Engineering a nanobody against a histidine triad protein

A tyrosine on a β-strand, next to a helix that carries valine and alanine side chains, was the landmark of this site on the histidine triad nucleotide-binding protein from a Chloroflexota bacterium. Charged residues bordered this largely nonpolar patch. All structures and outcomes described here are computed predictions, and none has been checked by experiment.

Target sequence: MFSYDEENIFAKIINGEIPADTVYEDDDFICFRDIAPQAPVHLLIIPKHHKVPSIAAIEKDDAQWIGQMMVRASAVAKEQGLNETGYRLVFNCGSGGGQTVFHLHLHIIGGEQLSGSMV

Starting nanobody: DVQLVESGGGLVQPGGSLRLSCAASGRTDNIFTTGWFRQAPGKAREFVVAINIFDVTRDAVSLEGRFTISRDNAKNTVYLQINSLRPEDTAVYYCASSTRLSFSRASSEDYWNYWGQGTLVTVSS

Structure prediction before any mutation:
Amino acid sequence: MFSYDEENIFAKIINGEIPADTVYEDDDFICFRDIAPQAPVHLLIIPKHHKVPSIAAIEKDDAQWIGQMMVRASAVAKEQGLNETGYRLVFNCGSGGGQTVFHLHLHIIGGEQLSGSMV
Amino acid sequence: DVQLVESGGGLVQPGGSLRLSCAASGRTDNIFTTGWFRQAPGKAREFVVAINIFDVTRDAVSLEGRFTISRDNAKNTVYLQINSLRPEDTAVYYCASSTRLSFSRASSEDYWNYWGQGTLVTVSS
């Protein structure tokens, strides 16, 4: 079971308490560069108004805004030139999936040839 | 390349309304933001309003909500509805488009990749 930590670093980025290298922002979503990138382009997109700790915590009523998050991710990837070489969209879930911040975030990873291995 | 063609300008009386159109053609698949600027006689060109592919909009603070931007995806056309026209709205109105998705810098002309030729709006006194 995942609980939402109000003091997580992504909540602080949303509130403006911690700076981020922002690529796109609107009223509902913010997209910024990962501070420890795993590829030439490594972005995180997060919801600003939904306190969801992990992908495991989403429910039926979240479907519409999650769909809008995917649309944002697709457009940001295209703007970043990632359609030319391809990219991955990744949700990590829980410690076994590598999740360390419990505010729902989607990784956008690309800008080079990625390994064919998922792990 | 992208080509932008404005239409709908003309002579109107104070208090009237106009709807400007900006039709885009060419390689528009990487265009994420469309906006309007205007240039009054003897003045610098100034930002009016912008819209992105998500229908998120940003307008110049001074326009008091009299300018409304909208999109028709099927026609590759963006509209500017101008209401409650005033003599100071007399200007050439330019459509512009950008390959950038975020428009926090949309008030700068350097943000915009493509420009139309402009359409004249004259508000008679």
């Amino acid at each position: 079971m995942f609980s939402y930590d109000e003091e997580n670093i992504f909540a602080k980025i949303i509130n403006g308490e911690i700076p981020a290298d922002t690529v796109y922002e609107d009223d509902d979503f913010i997209c910024f560069r990962d501070i420890a990138p795993q590829a030439p382009v490594h972005l995180l997109i997060i919801p600003k108004h939904h306190k969801v700790p992990s992908i495991a915590a989403i429910e039926k009523d979240d479907a519409q805004w999650i769909g809008q998050m995917m649309v944002r991710a697709s457009a940001v990837a295209k703007e970043q030139g990632l359609n030319e070489t391809g990219y991955r969209l990744v949700f990590n879930c829980g410690s076994g999936g590598g999740q360390t911040v419990f505010h729902l975030h989607l990784h956008i990873i690309g800008g080079e040839q990625l390994s064919g291995s998922m792990v | 390349d992208v080509q932008l063609v404005e239409s709908g300008g003309g002579l109107v009386q104070p208090g009237g309304s106009l709807r400007l159109s900006c039709a885009a053609s060419g390689r528009t698949d990487n265009i994420f933001t469309t906006g309007w600027f205007r240039q009054a006689p003897g003045k610098a060109r100034e930002f009016v309003v912008a819209i992105n592919i998500f229908d998120v909009t940003r307008d110049a603070v001074s326009l008091e909500g009299r300018f409304t931007i909208s999109r028709d995806n099927a026609k590759n056309t963006v509209y500017l509805q101008i209401n409650s026209l005033r003599p100071e709205d007399t200007a050439v109105y330019y459509c512009a488009s950008s390959t950038r998705l975020s428009f926090s810098r949309a008030s700068s002309e350097d943000y915009w990749n493509y420009w139309g030729q402009g359409t004249l709006v004259t508000v008679s006194s």

Numbering is sequential along each chain and follows no antibody scheme. Initially, the nanobody's Phe54 (CDR2) and Leu101 (CDR3) covered the target's Tyr24 and the neighboring helix, while Phe32 (CDR1) lay against the target's Lys78 and Glu79. Each variant was made from, and compared with, the best design so far, called the incumbent. All substitutions were in the nanobody.

L101N gave a poorer predicted binder. Leu101 had rested against the target's Tyr24, Ala75 and Val76, with a backbone hydrogen bond to Glu79, whereas the asparagine variant could not be placed reliably. A polar amide probably made a poor cover for this hydrophobic surface.

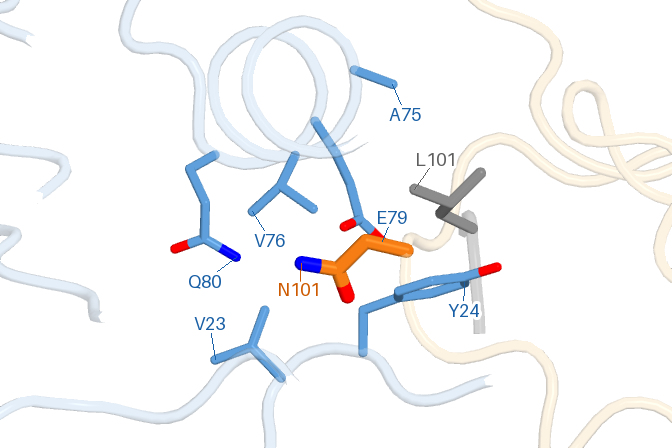
L101N overlaid on the earlier pose near Tyr24, Ala75, Val76 and Glu79, with the old side chain gray, the new one orange and target residues blue. Here and below, any dashes link polar atoms that lie close in one sampled model; the text goes by what most predictions agree on, which may be fewer bonds.

V56I+S102D was expected to enhance affinity and became the incumbent. In CDR2, Ile56 touched the target's Asp26 as valine had. In CDR3, Asp102 stayed against the target's Tyr24 and added a hydrogen bond to the backbone of Glu25, although the nanobody's Asn52 lost its bond to Tyr24. A carboxylate is a good acceptor for a backbone NH, but the two substitutions' contributions were not separated.

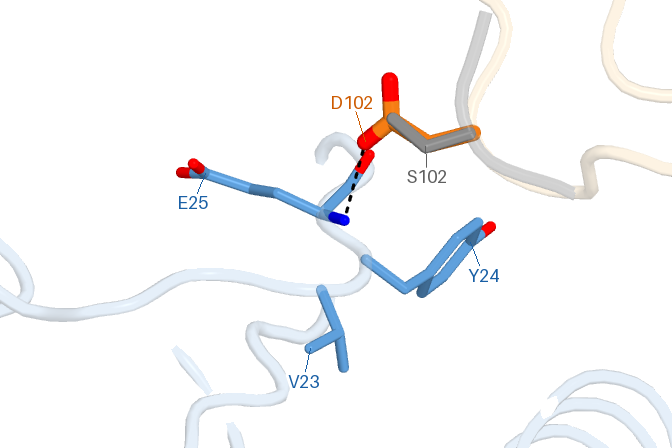
S102D beside the target's Val23, Tyr24 and Glu25.

F54L+I56N+D102A was predicted to destabilize the complex. Leu54 retained contact with the target's Tyr24, Val71 and Ala75 but no longer reached Arg72. Asn56 exchanged contact with Asp26 for a hydrogen bond to Tyr24, and Ala102 still touched Tyr24 but lost the bond to Glu25. The new hydrogen bond apparently did not repay these combined losses.

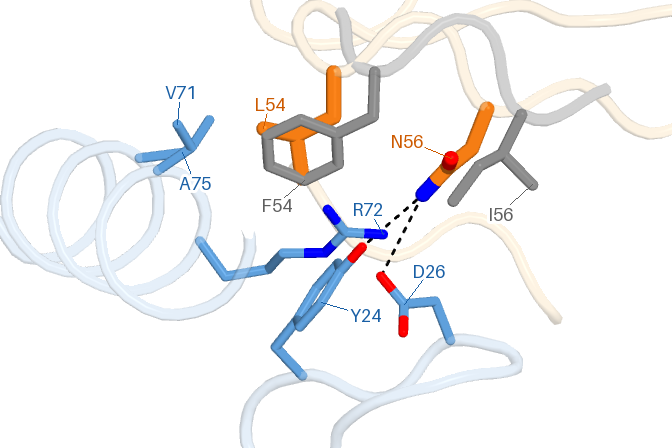
F54L and I56N with the target's Tyr24, Asp26, Val71, Arg72 and Ala75.

D29S+T99L+S104R produced a better predicted binder, and all three substitutions were carried forward. Ser104 in CDR3 had made no lasting contact, but Arg104 lay along the target's Glu25 and formed a salt bridge with it, while the nanobody's Asp102 lost its bond to that residue's backbone. Ser29 preserved a backbone hydrogen bond to the target's Lys78, and Leu99, like threonine, only grazed Glu79. The new charge pair was the likeliest source of the gain, though it was not tested alone.

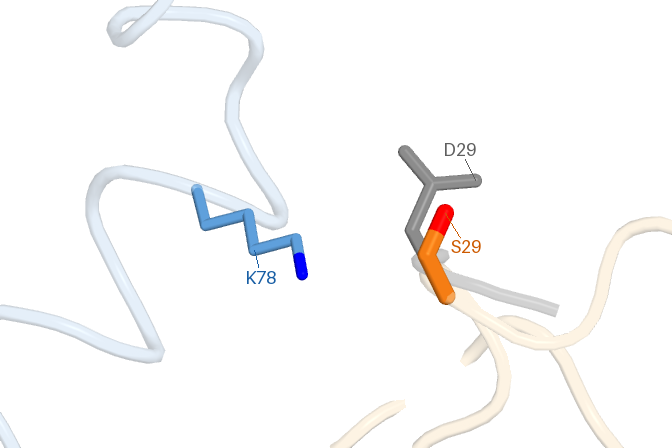
D29S next to the target's Lys78.

With S29D+S108N, predicted affinity was essentially unchanged, and the incumbent stood. Position 29 in CDR1 bonded to the target's Lys78 through the backbone with either side chain, and position 108 in CDR3 stayed clear of the target. This suggested that Ser29 had contributed little to the preceding gain.

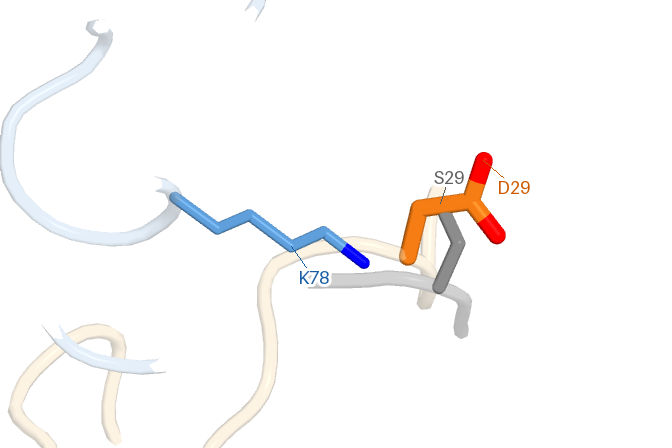
S29D next to the target's Lys78.

D102F left the predicted stability of the complex about the same and was not adopted. Aspartate had rested on the target's Tyr24 alone, whereas phenylalanine also reached Thr22 and Glu25. There was evidently room for a ring, but broader contact did not make a better design.

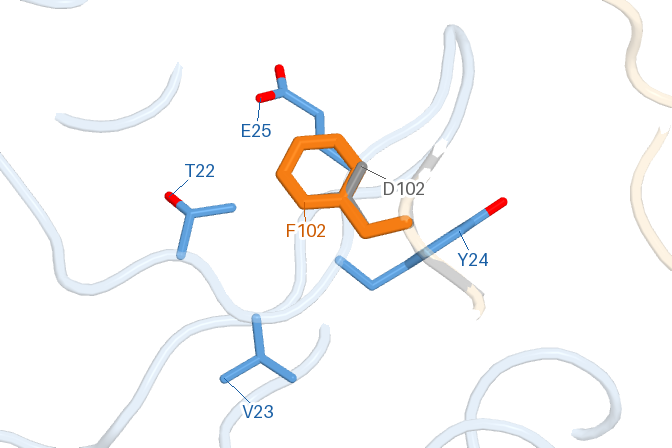
D102F against the target's Thr22, Val23, Tyr24 and Glu25.

D102S+R105K was expected to reduce affinity. Ser102 touched the target's Tyr24 just as aspartate had, and neither arginine nor lysine at CDR3 position 105 engaged the target steadily. The contacts did not explain the loss.

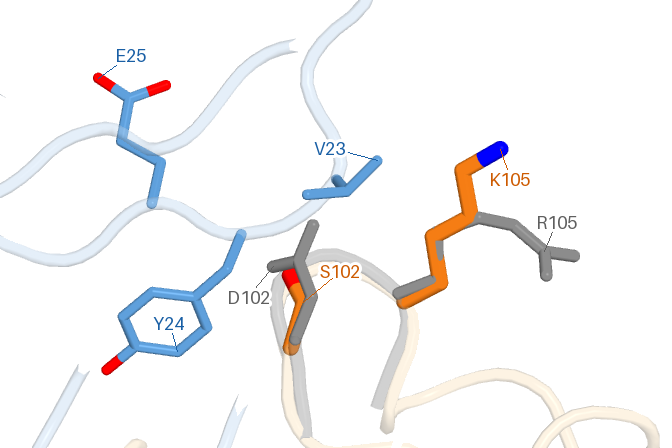
D102S and R105K, shown with the target's Val23, Tyr24 and Glu25.

L101K+D102N made a far poorer predicted binder, for which no dependable binding geometry emerged. The original pair had both touched the target's Tyr24, with Leu101 also covering Ala75 and Val76. Burying a lysine charge there would be costly, in keeping with the L101N result, although Asn102 may have contributed.

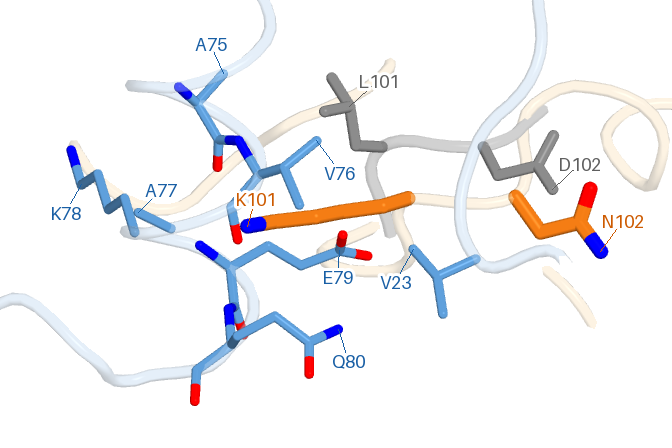
L101K and D102N overlaid on the earlier pose near the target's Val23 and Ala75 through Gln80.

N52H+R100S+R104L was predicted to destabilize the complex severely, leaving its arrangement uncertain. Asn52 in CDR2 and Arg100 in CDR3 had only brushed the target's Tyr24 and Glu79, respectively, but Arg104 had supplied the salt bridge to Glu25. Removing two positive charges near acidic residues plausibly hurt, and the bulkier histidine may also have fitted badly.

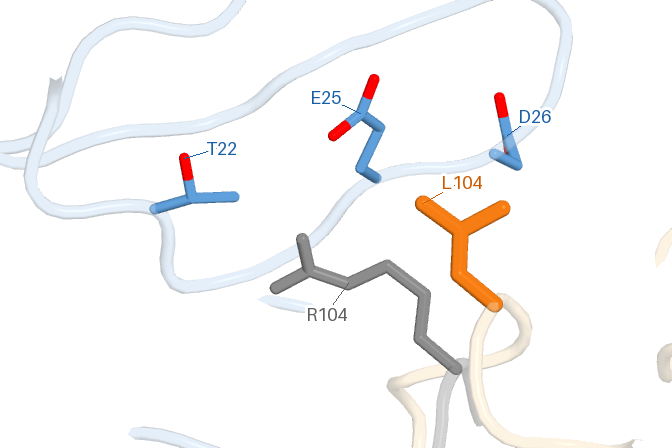
R104L near the target's Thr22, Glu25 and Asp26.

For F54D+I56Q, the expected reduction in affinity was large. Phe54 had spanned the target's Tyr24, Val71, Arg72 and Ala75, and Ile56 had touched Asp26, but the variant had no well-defined placement. Aspartate might have paired with Arg72, yet it probably could not replace a ring on an otherwise mostly nonpolar surface.

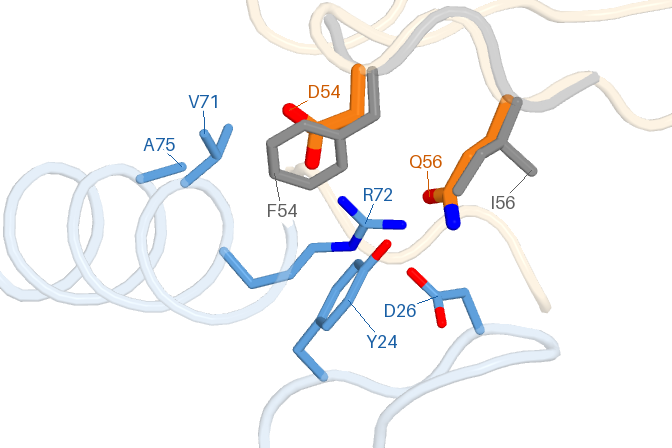
F54D and I56Q overlaid on the earlier pose near the target's Tyr24, Asp26, Val71, Arg72 and Ala75.

F54N alone was also a far poorer predicted binder, again without a reliable pose. This variant isolated position 54 and showed that even an uncharged polar residue could not stand in for phenylalanine. The ring's hydrophobic coverage of the target's Tyr24 and helix therefore appeared central to the interface.

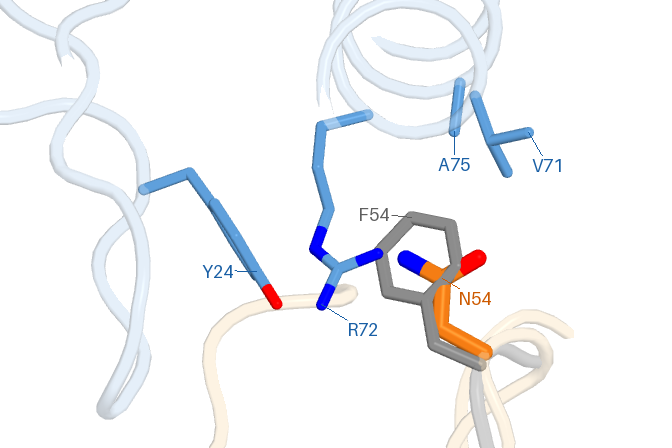
F54N overlaid on the earlier pose near the target's Tyr24, Val71, Arg72 and Ala75.

D110S had no appreciable effect on predicted affinity and was set aside. Neither residue at this CDR3 position made steady contact with the target, so its negative charge seemed dispensable.

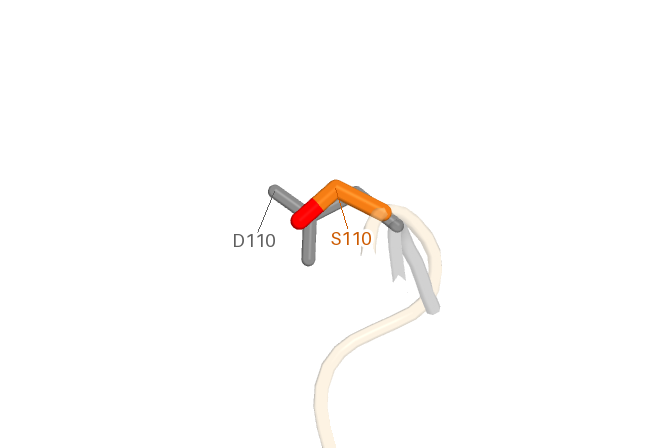
D110S, with no target residue close enough to be drawn.

T34M+F103L was predicted to stabilize the complex and became the incumbent. Neither position, in CDR1 and CDR3 respectively, engaged the target consistently before or after. However, the nanobody's Leu101 gained packing against the target's Glu79, and Asp102 recovered its hydrogen bond to the Glu25 backbone. One or both substitutions may have acted indirectly, by adjusting how CDR3 sat.

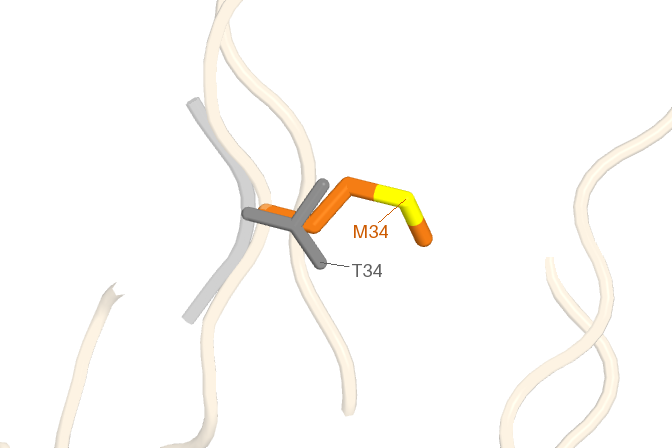
T34M, with no target residue near enough to appear.

T33I was expected to enhance affinity further and was retained. Neither threonine nor isoleucine at this CDR1 position held a contact with the target, and Leu101 actually lost its new packing against the target's Glu79. The contacts did not account for the gain, though better support of the loops was one possibility.

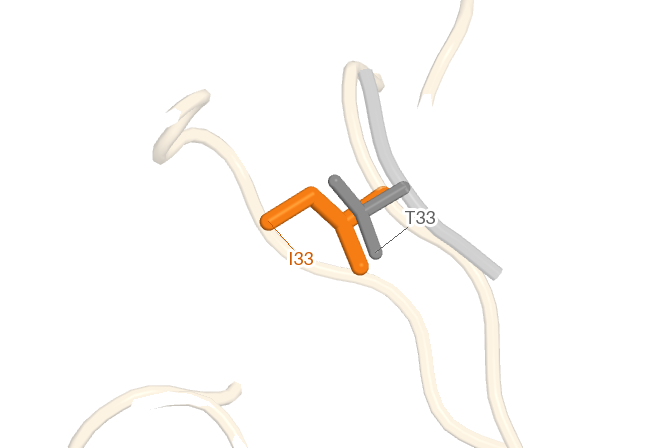
T33I, with no target residue within drawing range.

F32L+L99V+L101F was predicted to destabilize the complex greatly, and the variant could not be positioned with confidence. Phe32 had lain against the target's Lys78 and Glu79, Leu99 had skimmed Glu79, and Leu101 had fitted against Tyr24, Ala75 and Val76. All three replacements were hydrophobic, so shape was the likely problem: a ring may have crowded position 101, or leucine may have underfilled position 32.

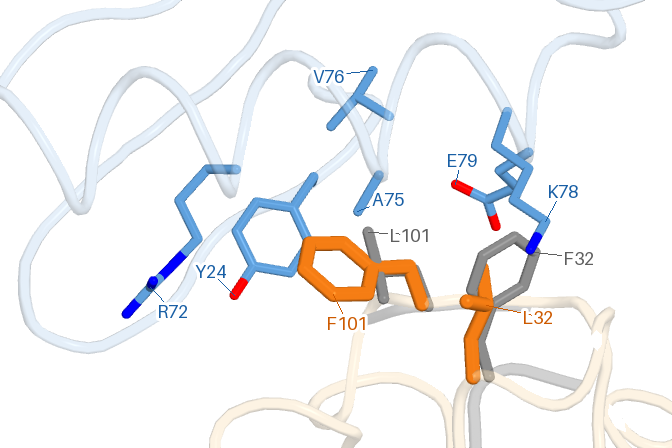
L101F and F32L with the target's Tyr24, Arg72, Ala75, Val76, Lys78 and Glu79.

I56V+D102K was expected to reduce affinity sharply. Val56 still touched the target's Asp26, but Lys102 gave up aspartate's contacts with Tyr24 and Glu25 and bonded to the backbone of Thr22. The nanobody's Asn52 regained its hydrogen bond to Tyr24, while Arg104 lost both its packing and its salt bridge with Glu25. Since valine preserved the contact at position 56, the likelier cause was the charge reversal, which may have displaced the nearby arginine.

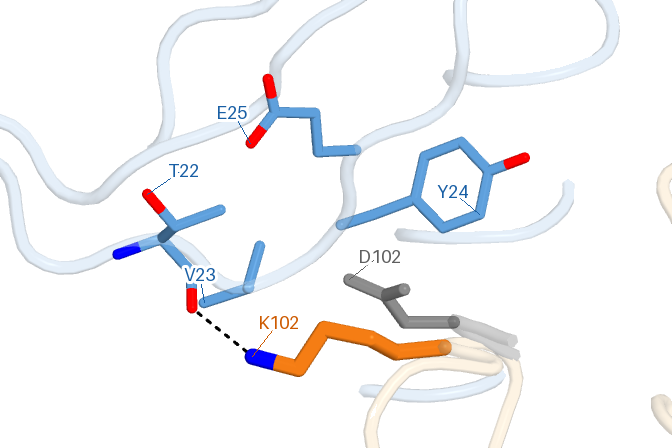
D102K beside the target's Thr22, Val23, Tyr24 and Glu25.

The best design overall was thus the incumbent established by T33I, a far better predicted binder than the starting nanobody. It carried D29S+T33I+T34M+V56I+T99L+S102D+F103L+S104R. Its interface was modelled with confidence and included a salt bridge from the nanobody's Arg100 to the target's Glu79.

Final nanobody: DVQLVESGGGLVQPGGSLRLSCAASGRTSNIFIMGWFRQAPGKAREFVVAINIFDITRDAVSLEGRFTISRDNAKNTVYLQINSLRPEDTAVYYCASSLRLDLRRASSEDYWNYWGQGTLVTVSS

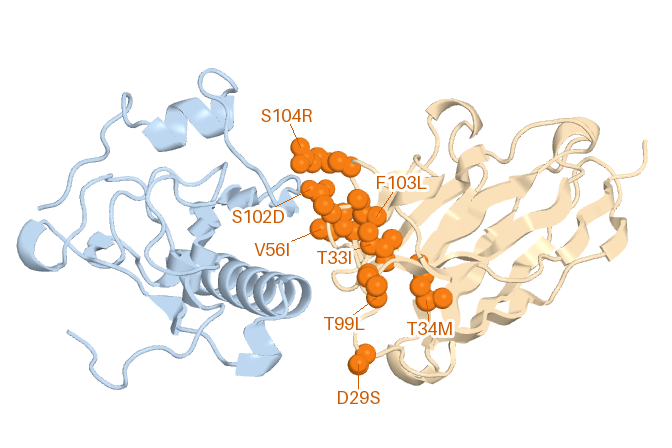
The final complex, with the target pale blue, the nanobody pale orange and side chains that differ from the start shown as orange spheres.

The predictions favored, above all, well-fitted hydrophobic side chains over the target's Tyr24 and adjacent helix: phenylalanine at nanobody position 54 and leucine at 101. Around this core, the best design placed Phe32 against the target's Lys78 and Glu79, Ile56 against Asp26, and arginines at 100 and 104 opposite Glu79 and Glu25. Position 102 accepted aspartate or phenylalanine, and the backbone contact at 29 worked with serine or aspartate. Outside the direct contacts, Ile33 and the Met34/Leu103 pair were also favored. The predictions argued against polar or charged residues at 54 and 101 and, less conclusively because other substitutions accompanied them, against a ring at 101, lysine at 102 and removal of the two arginines.